Interviewer: What is the target?

Designer: A CBS domain-containing protein from a Chloroflexota bacterium, possibly just one domain of it.

Interviewer: The target sequence is: MIDYKPGKQAWYEENEPREGKAVDEIWIGDVAGSEVPTCSPTETIGDIRRRTGGWDTCVVVDSKGVVLGLLRKKELDADPKATAEQVMRPGPKTFRPNVTLEELLKSMRDHEIQTNSLVTTAEGRLLGVISRADAEATLAHEQAAETRTDS

The starting minibinder is: SPKYYAYFPVNKDKVKGFSEEEIYELVYLKLKEEEPEVTYEQFLELLKKGKIERFNVGYKYYLFRIEIN

Predicted structure:
């Protein structure tokens, strides 16, 4: 079986990517992790907790991957018989994949965002998740590599 | 600051019979829970500027996308 994984190409097609982007730009679509647990709005908290193990975050999505809400520790500690849609947090903050890492971090500082940010298409389909810590670490590593190359 | 988006689902069954105005008032209240500083006047300005878009997500939800600066 051929495993086609449409990372950068797929989200460019949805976001009408630009030709000739700068080599030294770091786009969050290239950095965001895709391994975050997801769940449907009709799943119970009990089933979600059993399936996701020790994760303290789950993204509630519809059948096409469109983000509907978030479950964090508080929501995952709710009544095990409640459904995700009954307890989920609405309004998660999202960014498009063609935001640079520096732009994301500036927005996180300006808005005092300490937690994960979602990366989605314009229609709200989940592409990945990026934490402030990972964004900061990635930028620091890239700046160090750039300095060695310039010398 | 770079723009970001917040998405607010509204269960269609729970707003059956609401006017459009009542539905947008509900969306404002959901936004205010997450962004306490936002005023209704600011919300209406976003709506007037086309910064609030509504999508259908399956048969069950309206999804409101709000662009935030």

Where is the site?

Designer: It centres on the target's loop from Arg89 to Arg96, which pairs backbone to backbone with the binder's first strand. Target Leu68 and Glu85 lie nearby. All the structures and outcomes here are computed, not measured.

Interviewer: Would V57W in the binder hurt binding?

Designer: Yes, it's predicted to hurt. Val57, on the binder's second strand, rests against target Asp62 and Val66. The variant cannot be placed confidently, perhaps because tryptophan is too bulky there.

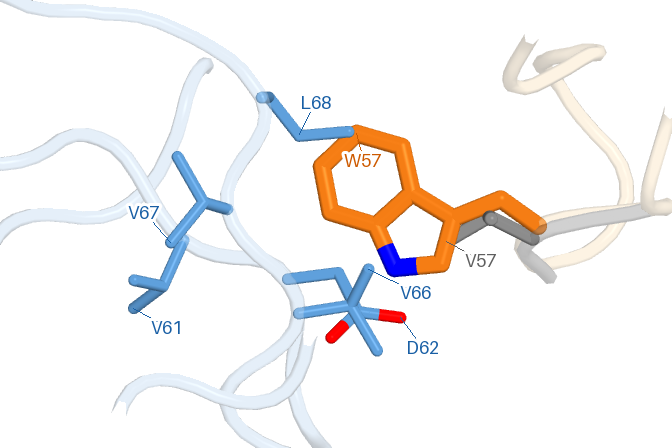
V57W is overlaid on the earlier pose near target Asp62 and Val66, with the old side chain gray, the new one orange and target residues blue. Each close-up shows one of several predicted models, with close polar atoms joined by dashes; some don't hold up in repeat predictions, and the text doesn't count them.

Interviewer: Is Y5R with E35K better, worse or a tie?

Designer: Worse, by prediction. Binder Tyr5 hydrogen-bonds to target Thr94 and lies against Arg96, while binder Glu35 forms a salt bridge with target Lys93. The variant's pose is uncertain. Both replacements put positive charge near positive charge, so either could be responsible.

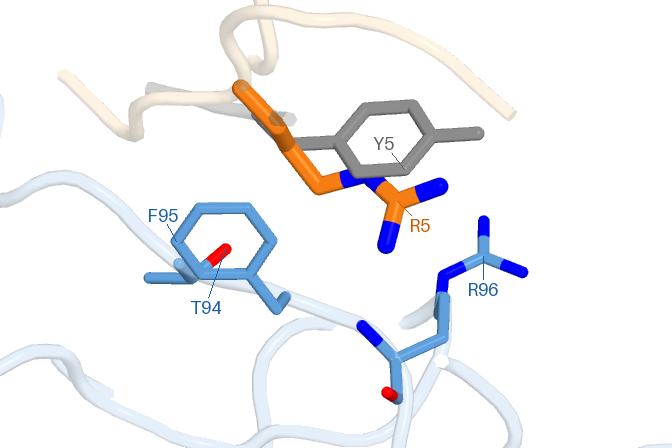
Y5R is overlaid on the earlier pose beside target Thr94, Phe95 and Arg96.

Interviewer: What do Y4D and F8H together do to affinity?

Designer: They reduce predicted affinity. On the first strand, Tyr4 covers target Lys93, Phe95 and His111, and Phe8 covers target Pro90 and Gly91. No reliable pose emerges. Smaller, more polar side chains probably pack less well, though I can't divide the blame.

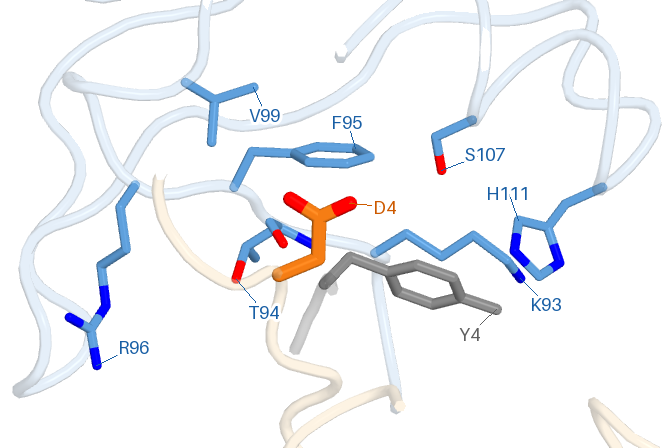
Y4D is overlaid on the earlier pose near target Lys93, Phe95 and His111.

Interviewer: How would you describe the impact of Y59E with R65E?

Designer: Strongly positive in the prediction, so this becomes the running best. Arg65, on the binder's third strand, hydrogen-bonds to the backbone of target Ala122 but sits near the like-charged Arg96. Glu65 forms a salt bridge with that arginine instead. Binder Tyr7 gives up its bond to Ala122 and gains a backbone bond with target Pro92, binder Tyr4 reaches target Ile113, and binder Asn11 bonds to target Glu85. Loop position 59 has no steady contact either way. Relieving the repulsion is a plausible cause, but the replacements come together.

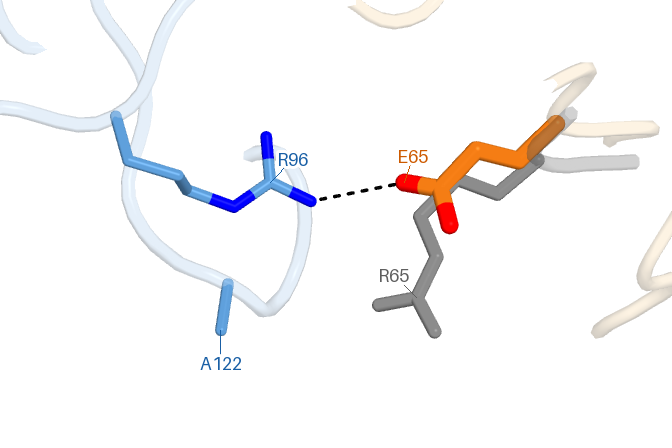
R65E is shown with target Arg96 and Ala122.

Interviewer: Could Y5K boost binding?

Designer: No, it is predicted to weaken binding sharply. With Tyr5 replaced, the binder has no dependable placement. Lysine, like the earlier arginine, removes the ring lying against target Arg96 and offers a like charge, which may unsettle the strand pairing.

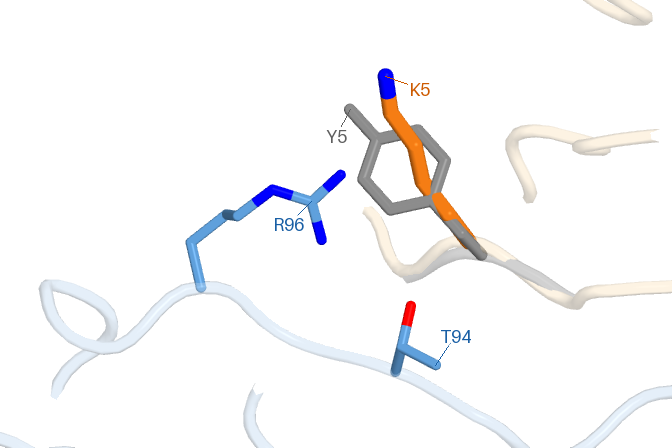
Y5K is shown with target Thr94 and Arg96.

Interviewer: Which binds more tightly, the F8N variant or the running best?

Designer: The running best, by a wide predicted margin. The variant's pose is unresolved. Asparagine, like histidine, is probably a poor substitute for a hydrophobic ring over target Pro90 and Gly91.

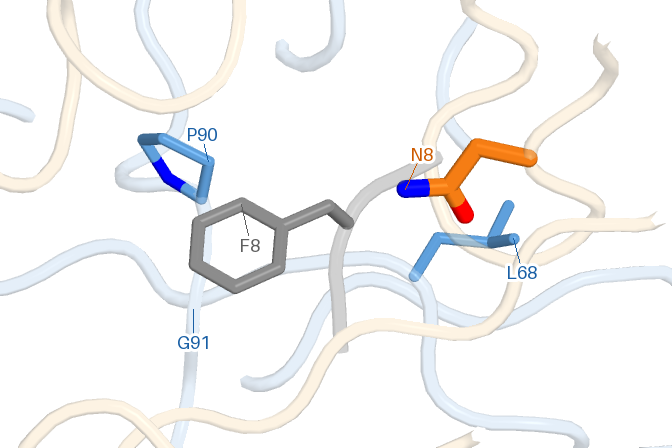
F8N is overlaid on the earlier pose near target Leu68, Pro90 and Gly91.

Interviewer: Would E65F hurt?

Designer: Yes, it's expected to. Phenylalanine settles against target Glu123 and Gly124 but gives up the Arg96 salt bridge. The contacts gained with target Ile113, Pro92 and Glu85 also go, though binder Lys60 pairs with Glu85. This suggests that glutamate contributes more than simply removing arginine's charge.

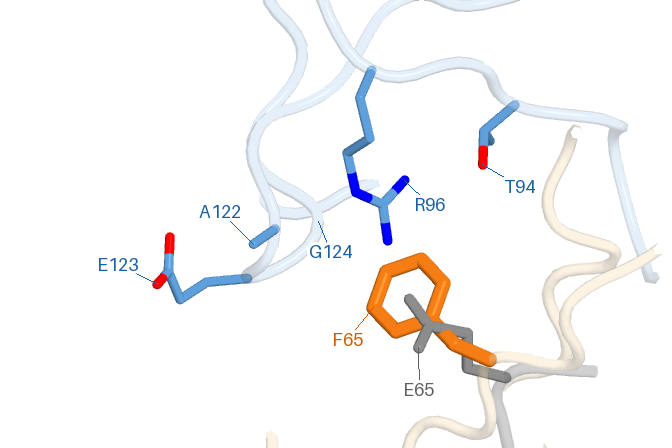
E65F is shown with target Arg96, Glu123 and Gly124.

Interviewer: Better, worse or a tie for E34Y with E65W?

Designer: Much worse, as modelled. Glu34, on the binder's helix, bridges to target Arg89 and touches Pro90, whereas tyrosine only grazes that loop. Trp65 leans on target Gly124 instead of pairing with Arg96. Losing both salt bridges may explain it, but Glu34's share is unclear.

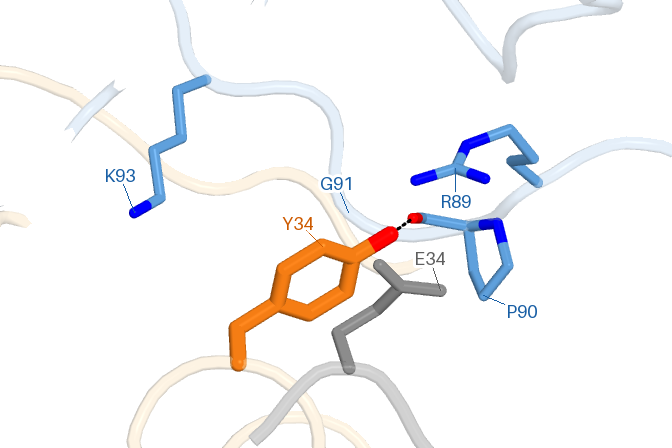
E34Y is shown with target Arg89, Pro90, Gly91 and Lys93.

Interviewer: What does F55E do to affinity?

Designer: It lowers predicted affinity. Phe55, on the second strand, only brushes target Glu123, and glutamate makes no lasting contact. Charge repulsion or weaker support for the binder's fold is possible, but the contacts don't settle it.

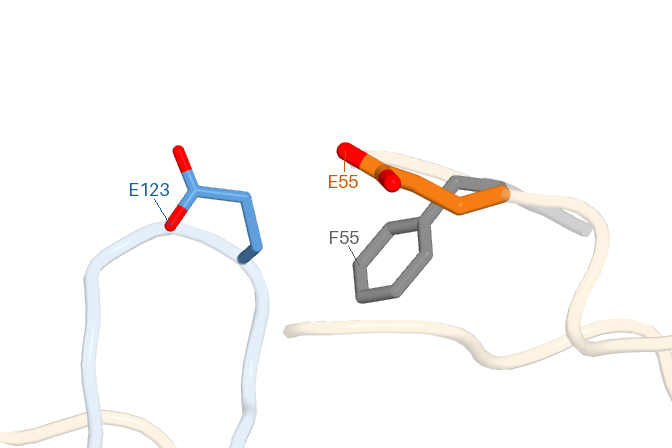
F55E is shown with target Glu123.

Interviewer: What is the impact of L63M?

Designer: It is predicted to be positive, and the variant becomes the running best. Leu63, on the third strand, hardly reaches target Val66 and Val67, while methionine rests on target Leu68. Its longer, flexible side chain may fit that hydrophobic patch better.

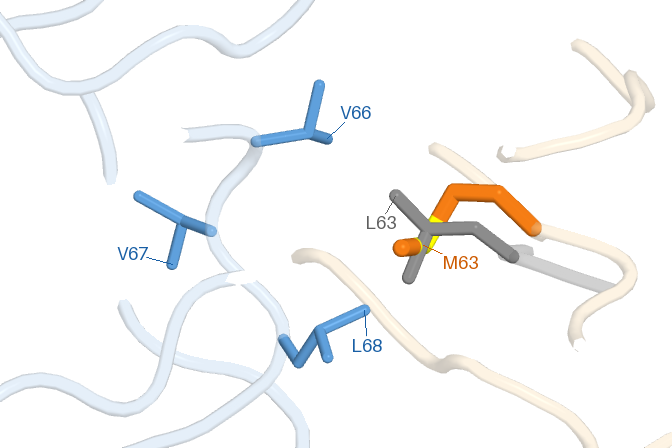
L63M is shown with target Val66, Val67 and Leu68.

Interviewer: Could K14Q with E33V strengthen binding?

Designer: No, predicted binding stays about level, so neither is kept. Binder loop position 14 skims target Glu85 with either side chain, and helix position 33 makes no consistent contact before or after.

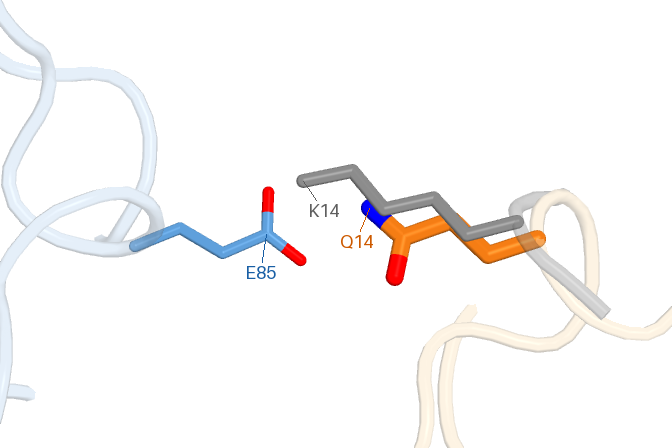
K14Q is shown with target Glu85.

Interviewer: Which binds more tightly, the A6R variant or the running best?

Designer: The A6R variant, by a large computed margin, so it is carried forward. On the first strand, Ala6 just sits against target Gly91. Arginine hydrogen-bonds to that glycine's backbone and also lies along target Lys93, which apparently outweighs their like charges. Binder Pro2 gains target Phe95, Tyr7 bonds to target Arg96, and Lys60 bridges to target Glu85. Meanwhile, binder Tyr4 leaves target His111 and Tyr7 leaves target Pro92.

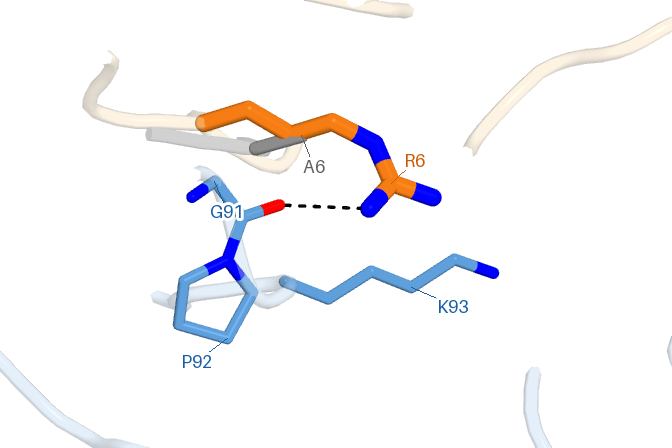
A6R is shown with target Gly91, Pro92 and Lys93.

Interviewer: Would K51P hurt?

Designer: Yes, it's predicted to. Neither residue at this binder loop position touches the target steadily. Binder Lys30 gains target Pro90, while Lys60 loses its bridge to target Glu85. Proline may distort the loop, but no direct contact explains the result.

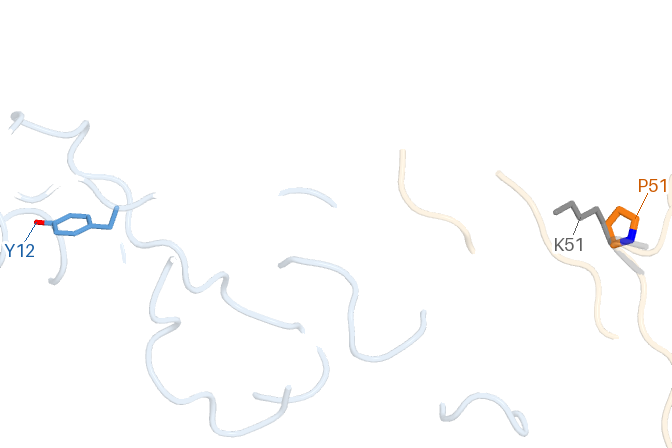
K51P is shown with target Tyr12.

Interviewer: Is R6E better, worse or a tie?

Designer: Far worse, by prediction. Glutamate still touches target Gly91 and forms a salt bridge with Lys93, but cannot donate the hydrogen bond to Gly91's backbone. Binder Pro2 also loses target Phe95, although Tyr4 picks up target His111 and Ile113. Since alanine lacks that bond too, I infer that arginine's bonding and packing matter more here than matching charges.

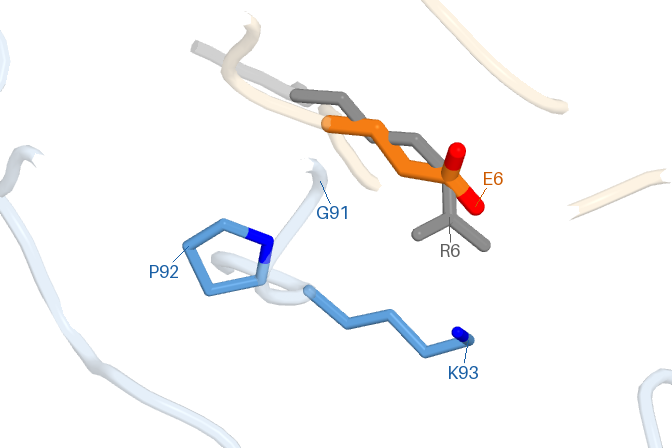
R6E is shown with target Gly91, Pro92 and Lys93.

Interviewer: What does E67Y do to affinity?

Designer: It reduces modelled affinity. This third-strand position has no stable target contact with either residue. Binder Pro2 slips off target Phe95 and Val99 while Tyr4 regains target His111, but why is unclear.

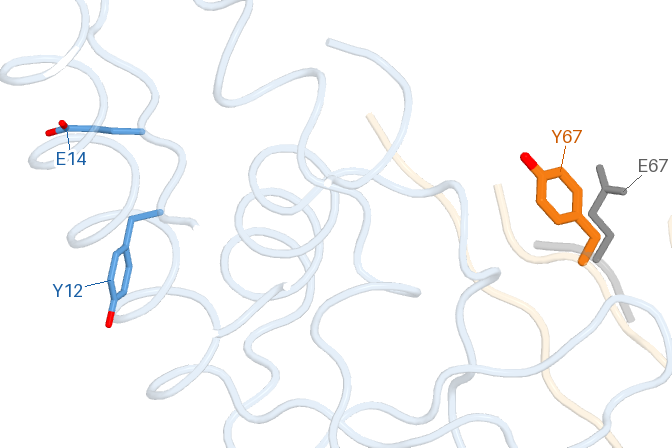
E67Y is shown with target Tyr12 and Glu14.

Interviewer: How would you describe the impact of G50Y with Y61W?

Designer: Negative, according to the prediction. Tyr61, on the third strand, packs against target Leu68 and Glu85 and hydrogen-bonds to the latter. Tryptophan keeps the packing and adds target Pro41, but loses the bond. Position 50 has no steady contact either way, though its loop may need glycine's flexibility. Either replacement could be the cause.

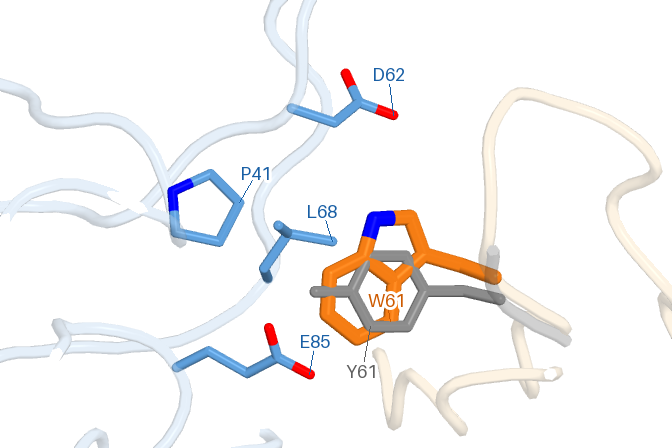
Y61W is shown with target Pro41, Leu68 and Glu85.

Interviewer: Which design comes out best overall?

Designer: The one carrying A6R, Y59E, L63M and R65E. It is predicted to bind far better than the start, with a confidently modelled interface, although Met63's contact with target Leu68 is no longer steady.

Its sequence is: SPKYYRYFPVNKDKVKGFSEEEIYELVYLKLKEEEPEVTYEQFLELLKKGKIERFNVGEKYYMFEIEIN

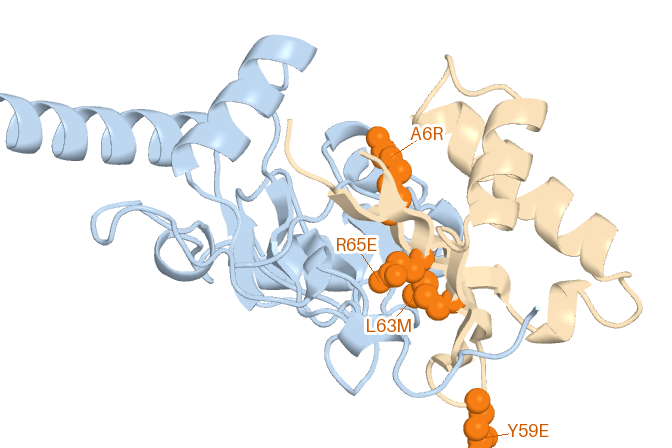
The final complex shows the target in pale blue, the binder in pale orange and the side chains changed from the start as orange spheres.

Interviewer: What does this target want from a binder?

Designer: The predictions favor a strand paired with target Gly91 and Thr94, with aromatic side chains at binder positions 5 and 8. The rings of Tyr4 and Tyr7 also cover that loop, though neither is tested alone. Position 6 prefers arginine, which can bond to the target's backbone, and position 65 prefers glutamate facing target Arg96. Binder Val57 and Met63 suit the patch around target Val66 and Leu68. With less certainty, the predictions favor keeping binder Glu34 against target Arg89 and binder Tyr61 against target Glu85.

They argue against positive charge at binder position 5, polar residues at 8, glutamate at 6 or 55, tryptophan at 57 and aromatics at 65. Even positions without steady target contact need care, since proline at 51 and tyrosine at 67 both weaken predicted binding.